User: A lone tyrosine sits in the helical site where this nanobody meets its target, a helix-turn-helix protein from Desulfovibrio.

The target sequence is: MAEKRNKSDAFGTVLRIYRQERNLMQEQLSERVDVVRSFICTLESGKKQPSLDMVFRLAAALGVKPGELVDAVAARLAK

The starting nanobody is: QVQLQESGGGLVQPGGSLRLSCAASGTPVRLLLVGWYRQAPGKERELVASILIGGRIKYAESVEGRFTISRDNVKNTLYLQMNSLKPEDTAMYYCRDMLDDSWGQGTQVTVSS

Backbone model:
Amino acid sequence: MAEKRNKSDAFGTVLRIYRQERNLMQEQLSERVDVVRSFICTLESGKKQPSLDMVFRLAAALGVKPGELVDAVAARLAK
Amino acid sequence: QVQLQESGGGLVQPGGSLRLSCAASGTPVRLLLVGWYRQAPGKERELVASILIGGRIKYAESVEGRFTISRDNVKNTLYLQMNSLKPEDTAMYYCRDMLDDSWGQGTQVTVSS
């Protein structure tokens, strides 16, 4: 339990990588999902856990299925 | 922990080809967010090619049309097929799990006449 990464940290890492793969700045991604840039920054730093709705919206903005993002989070947590 | 081991580098003439291999252990390669990076002397590491978990592939502009990334799920190996090699492709090439901050030893590719 104490050694496991939390899901917020893992999601933040995944989000950053998928955003960068799309060549999107944080502000550009935030515009796609109708939030302020600082909210994306907060998610990527692992300081906030995204809602399920936000996961779906981010996946759509990144051109991937939501399940792919969840699989990537699971893979990061296994490390 | 996932372990990645690169091989296949070498010395090749301009216009030649090489295939780099990256053997994965500890996790199926289809479940990894993986890519090839390279670092030329005096330059920063750059992403050359990547495959997302869902299979979407991205290439650097400098290699698109010449390099091909692929996965072999049976051998659990990532490949980088490099064709029409140029001197500017000379670099240390690294296979990396993009979700991990660790780098392997790499494999040297030298393109020289």

What surrounds that tyrosine?

Advisor: The target's Y18 shares a helix with I17, E21 and R22, and the site extends across a second helical stretch, from G67 toward the terminal K79. Nanobody numbering here is sequential, and every replacement is in the nanobody. All structures and binding outcomes are computational estimates, with nothing measured. Each trial is compared with the baseline, the best design so far.

User: The first trial is L32→W in CDR1, where leucine only grazes the target's K79. What happens?

Advisor: It is predicted to be very harmful. No reliable binding pose emerges, perhaps because tryptophan's broad double ring is hard to accommodate here. L32 stays.

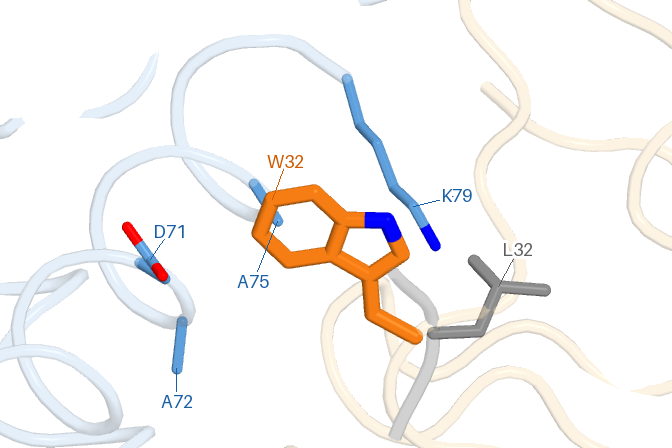
L32→W near the target's D71, A72, A75 and K79, with the old side chain gray, the new one orange and target residues blue. Dashes in these pictures mark polar contacts in a single prediction; the description keeps to bonds found in a majority of the models.

User: In CDR3, L99 rests against the target's K79 and hydrogen-bonds through its backbone to R76. What about L99→P?

Advisor: The variant is predicted to bind more weakly, so leucine remains. Proline touches the target's T13, I17 and R76, but loses the K79 contact and the hydrogen bond. Its missing backbone NH and rigid ring may be responsible. Elsewhere, the nanobody's I53 gains contact with E68, while its K58 loses a bond to Q20.

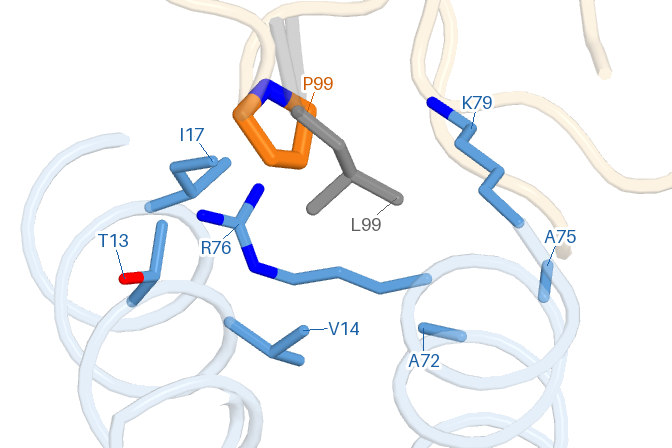
L99→P with the target's T13, I17, R76 and K79.

User: L52 in CDR2 lies against the target's Y18 and E21. How does L52→G fare?

Advisor: Much weaker binding is predicted, and the complex cannot be modelled with confidence. Glycine probably leaves a gap where leucine covers the tyrosine ring and the glutamate's carbon chain. The baseline is unchanged.

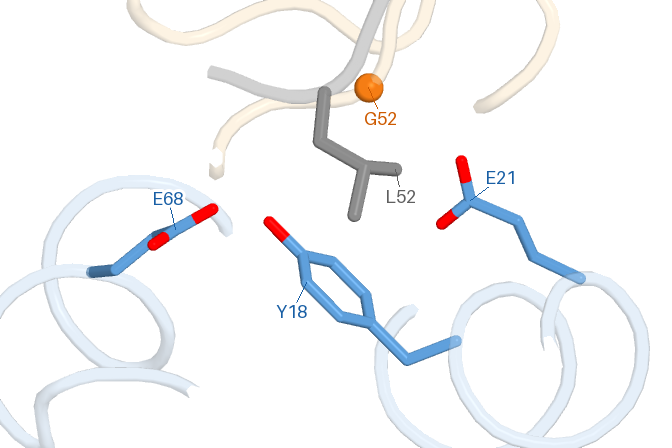
L52→G beside the target's Y18, E21 and E68.

User: Nearby, G54 makes a backbone hydrogen bond to the target's E68. What does G54→Y do?

Advisor: This replacement is predicted to be helpful and enters the baseline. Tyrosine keeps that bond, lies along the target's G67, E68 and D71, and hydrogen-bonds to D71. Its ring likely covers helix surface that glycine leaves bare, while its hydroxyl suits the acidic surroundings.

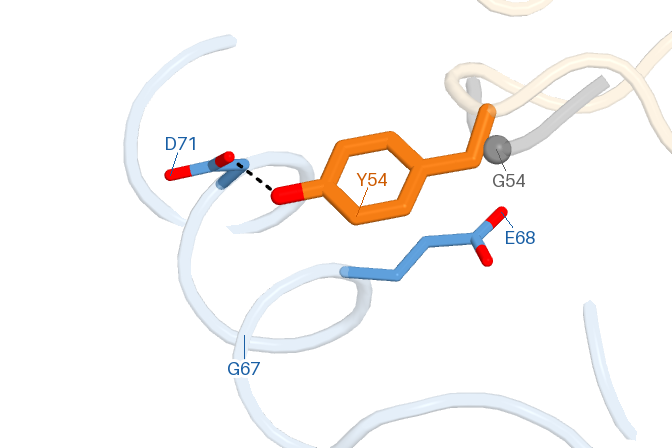
G54→Y with the target's G67, E68 and D71.

User: Next, L32→Y comes with M98→F. L32 has that faint touch on the target's K79, and M98 in CDR3 contacts I17. What is the result?

Advisor: Together they are predicted to bind more tightly, and both are carried forward. Y32 settles against the target's A75, and F98 keeps the I17 contact. The nanobody's I53 gains contact with E68 and D71, although Y54 loses its backbone bond to E68. Flat rings may cover these nonpolar spots well, but neither replacement can be credited alone.

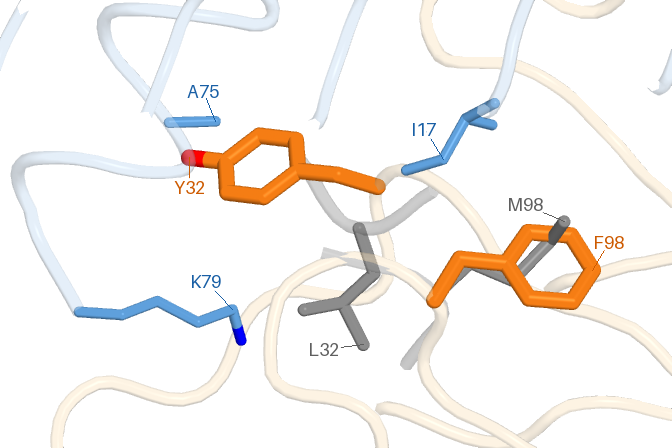
L32→Y and M98→F with the target's I17, A75 and K79.

User: With Y32 now against the target's A75, what about Y32→D?

Advisor: It is predicted to be very harmful, leaving no dependable pose, so Y32 stays. Aspartate is short and charged, a poor partner for alanine's methyl group. Given the tryptophan result, this position seems to suit an uncharged side chain of limited width.

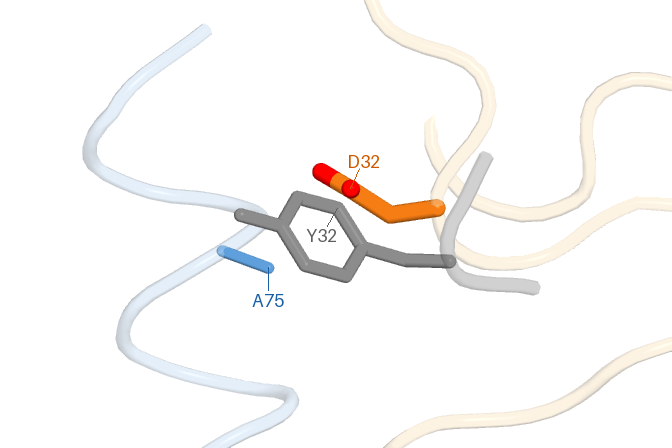
Y32→D beside the target's A75.

User: D100 in CDR3 sits against the target's K79. How does D100→W turn out?

Advisor: The variant is predicted to bind far more weakly and is dropped. Tryptophan merely brushes the target's A75 and R76. K79 also loses its salt bridge with the nanobody's D97 and its contact with L99. A bulky neutral ring probably disrupts the acidic setting that holds this lysine.

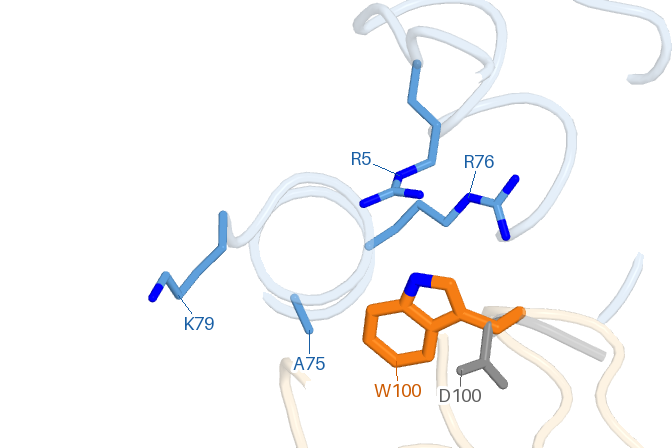
D100→W near the target's A75, R76 and K79.

User: Now take L33→G with Y54→G. L33 in CDR1 contacts the target's I17 and Y18, while Y54 covers G67, E68 and D71, hydrogen-bonding to D71 and the G67 backbone. What follows?

Advisor: The pair is predicted to be very harmful and is not kept. No convincing complex forms in the model, plausibly because cover is stripped from both helices. The starting design tolerates G54, which casts suspicion on G33, but this trial does not separate them.

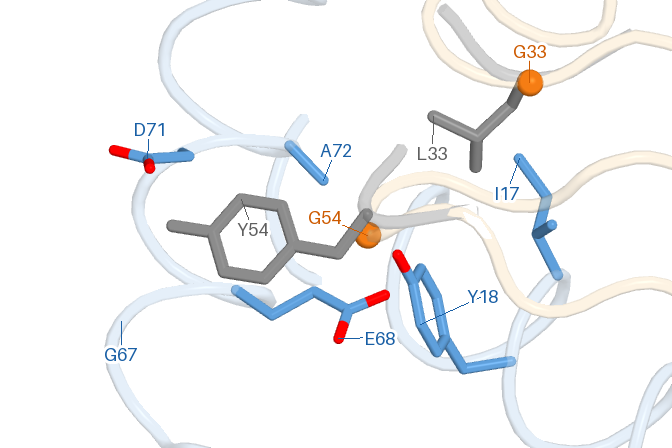
L33→G and Y54→G laid onto the earlier design's pose, with the target's I17, Y18, G67, E68 and D71.

User: What about L52→M with L99→R? L52 touches the target's Y18 and E21, and L99 now touches A75, R76 and K79, with its backbone bond to R76.

Advisor: Binding is predicted to be much weaker, with no trustworthy pose, so both leucines remain. Methionine may fit Y18 less snugly, and arginine would bring positive charge near R76 and K79. Either or both could be responsible.

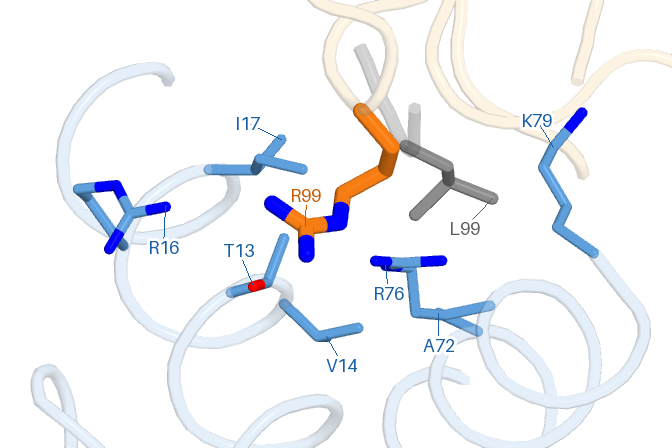
L99→R laid onto the earlier design's pose, with the target's I17, R76 and K79.

User: R56 in CDR2 forms a salt bridge with the target's E21 and hydrogen-bonds to the backbone of L62 and G63. It also lies against R22, a like charge. How does R56→Y do?

Advisor: It is predicted to be harmful, and R56 stays. Tyrosine keeps only the R22 contact, while the nanobody's S50 picks up a hydrogen bond to E21. The salt bridge and backbone bonds appear to be worth more than relief from the repulsion.

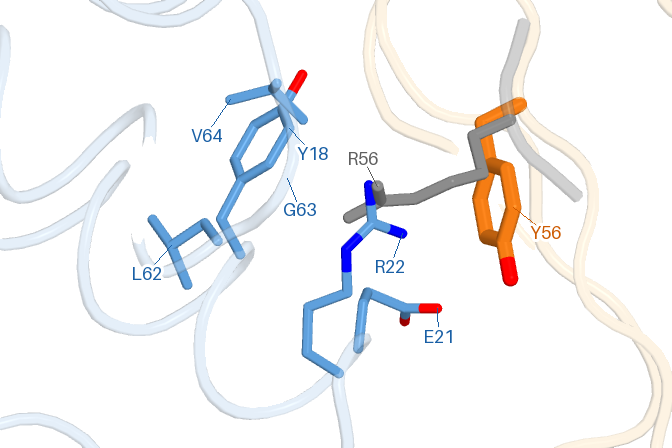
R56→Y with the target's E21, R22, L62 and G63.

User: Back at L52, against the target's Y18 and E21, what comes of L52→I?

Advisor: This too is predicted to be very harmful, and the pose becomes uncertain. Isoleucine matches leucine in size but branches closer to the backbone. Since every alternative tried here fares badly, methionine only as part of a pair, leucine's particular shape probably matters. It remains in the baseline.

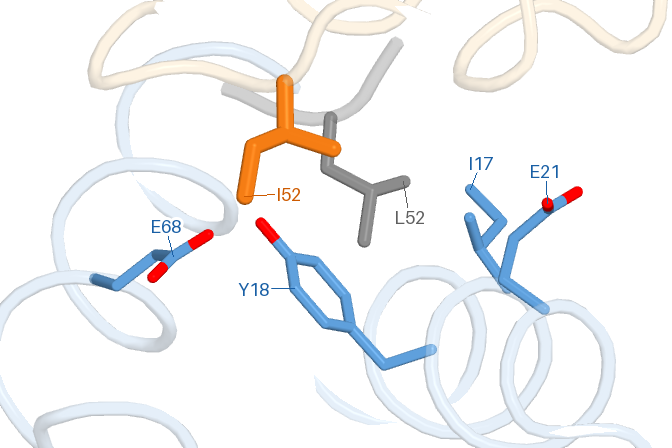
L52→I beside the target's I17, Y18, E21 and E68.

User: The next trial combines I53→S and F98→M. I53 in CDR2 contacts the target's E68, D71 and A72 and bonds through its backbone to Y18, while F98 touches I17. What is the outcome?

Advisor: The combination is predicted to bind far more weakly and is set aside. Serine adds hydrogen bonds to the target's Y18 and E68 backbone but loses D71 and A72, while M98 still touches I17. The nanobody's L33 loses Y18, Y32 gains A72, and R56 swaps E21 and R22 for V64 and a salt bridge with E68. The new polar contacts seem unable to offset lost packing, though the two replacements cannot be disentangled.

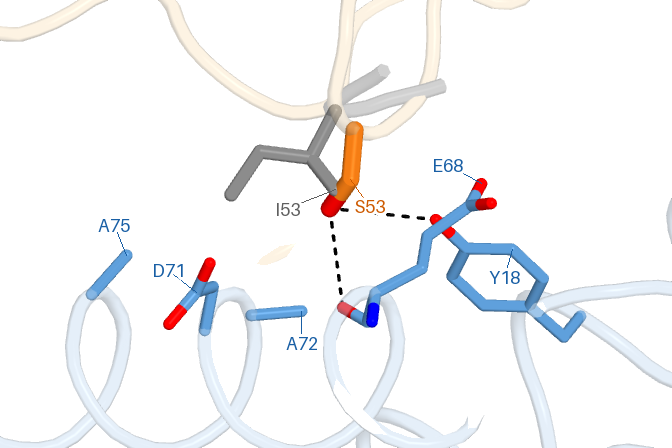
I53→S with the target's Y18, E68, D71 and A72.

User: K58 in CDR2 lies along the target's E21 and hydrogen-bonds to N23 and the backbone of Q20 and E21. What about K58→Y?

Advisor: It is predicted to be very harmful, yielding no credible pose, so lysine stays. Its flexible, positive tip can reach several oxygens at the end of this helix, an arrangement a stiff tyrosine probably cannot reproduce.

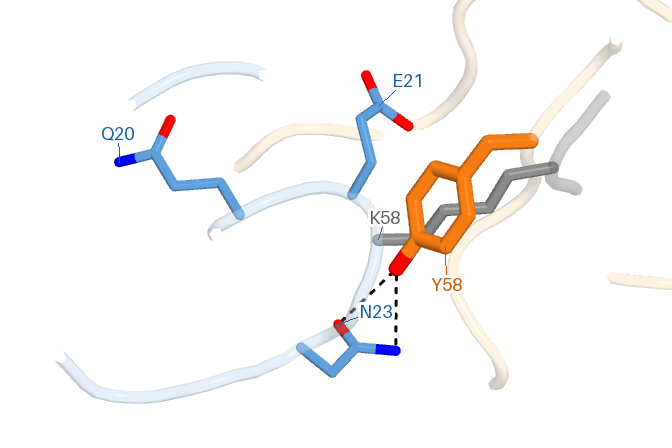
K58→Y near the target's Q20, E21 and N23.

User: L33 rests on the target's I17 and Y18. How does L33→I fare?

Advisor: Tighter binding is predicted, and I33 joins the baseline. It touches the same residues, so the contacts alone do not explain the gain. Branching near the backbone may improve the fit or steady the strand.

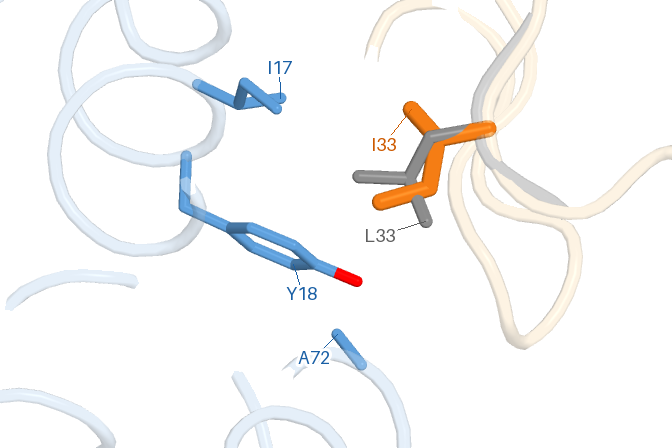
L33→I with the target's I17, Y18 and A72.

User: On this baseline, R56 still pairs with the target's E21, lies against R22 and bonds to the L62 and G63 backbone. What does R56→Y do here?

Advisor: Again it is predicted to be harmful, and arginine is retained. Tyrosine now only skims R22 and makes none of arginine's polar contacts, which supports the earlier explanation.

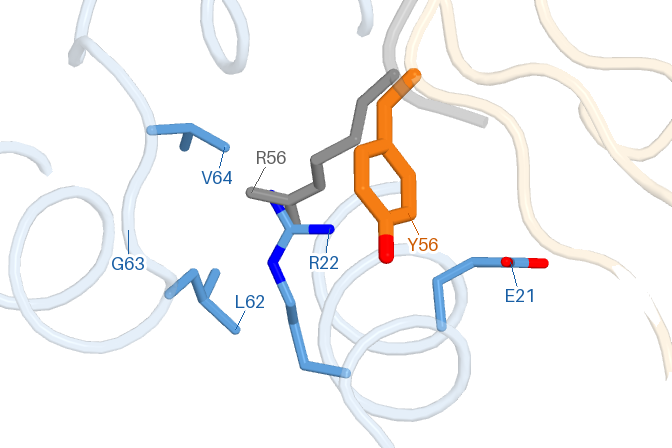
R56→Y with the target's E21, R22, L62, G63 and V64.

User: I53 nestles against the target's E68, D71 and A72, with its backbone bond to Y18. What about I53→H?

Advisor: The variant is predicted to bind much more weakly and has no reliable pose, so I53 stays. A flat, polar ring may fit poorly against A72. Together with the paired serine trial, this suggests a preference for a branched nonpolar side chain.

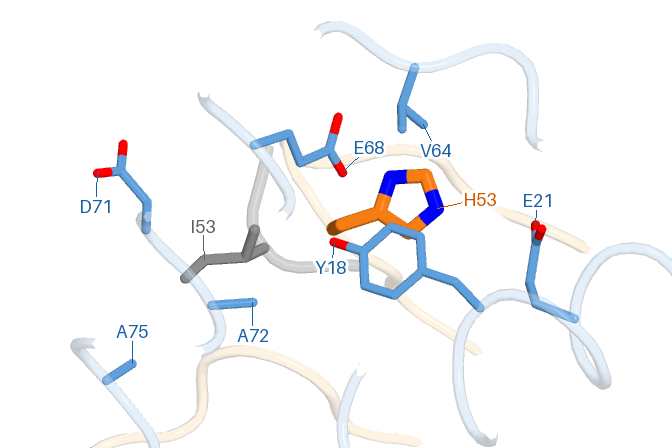
I53→H laid onto the earlier design's pose, with the target's Y18, E68, D71 and A72.

User: Which design is best overall, and what does this target want from a binder?

Advisor: The best carries L32→Y, L33→I, G54→Y and M98→F. It has a confidently modelled interface and is predicted to bind far more tightly than the start.

Its sequence is: QVQLQESGGGLVQPGGSLRLSCAASGTPVRLYIVGWYRQAPGKERELVASILIYGRIKYAESVEGRFTISRDNVKNTLYLQMNSLKPEDTAMYYCRDFLDDSWGQGTQVTVSS

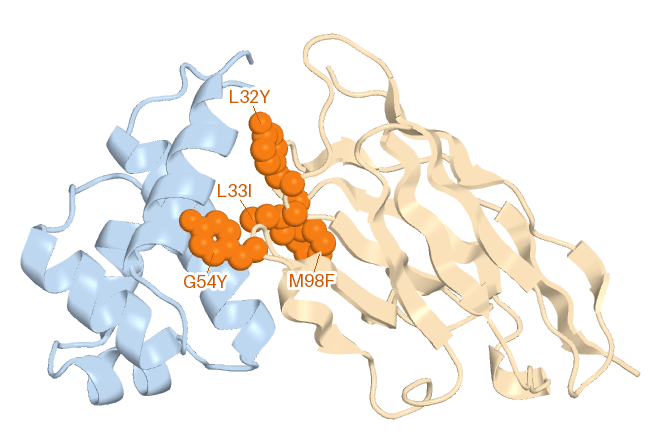
The whole final complex, with the target pale blue, the nanobody pale orange and side chains that differ from the start as orange spheres.

The predictions favor a closely fitted nonpolar center, with the nanobody's I33 and L52 against the target's Y18 and its I53 against A72. Shape matters, since isoleucine is preferred at 33 and leucine at 52. They also favor tyrosine at 54, along the target's G67, E68 and D71, and the pair of Y32 and F98 over A75 and I17.

Around that center, they favor long, positive side chains at 56 and 58 to reach the target's E21 and nearby backbone oxygens. In CDR3, they favor L99 with its backbone bond to R76, and the acidic D97 and D100 beside K79.

They disfavor glycine or polar residues in the center, aspartate at 32, tryptophan at 32 or 100, proline at 99, and tyrosine in place of R56 or K58.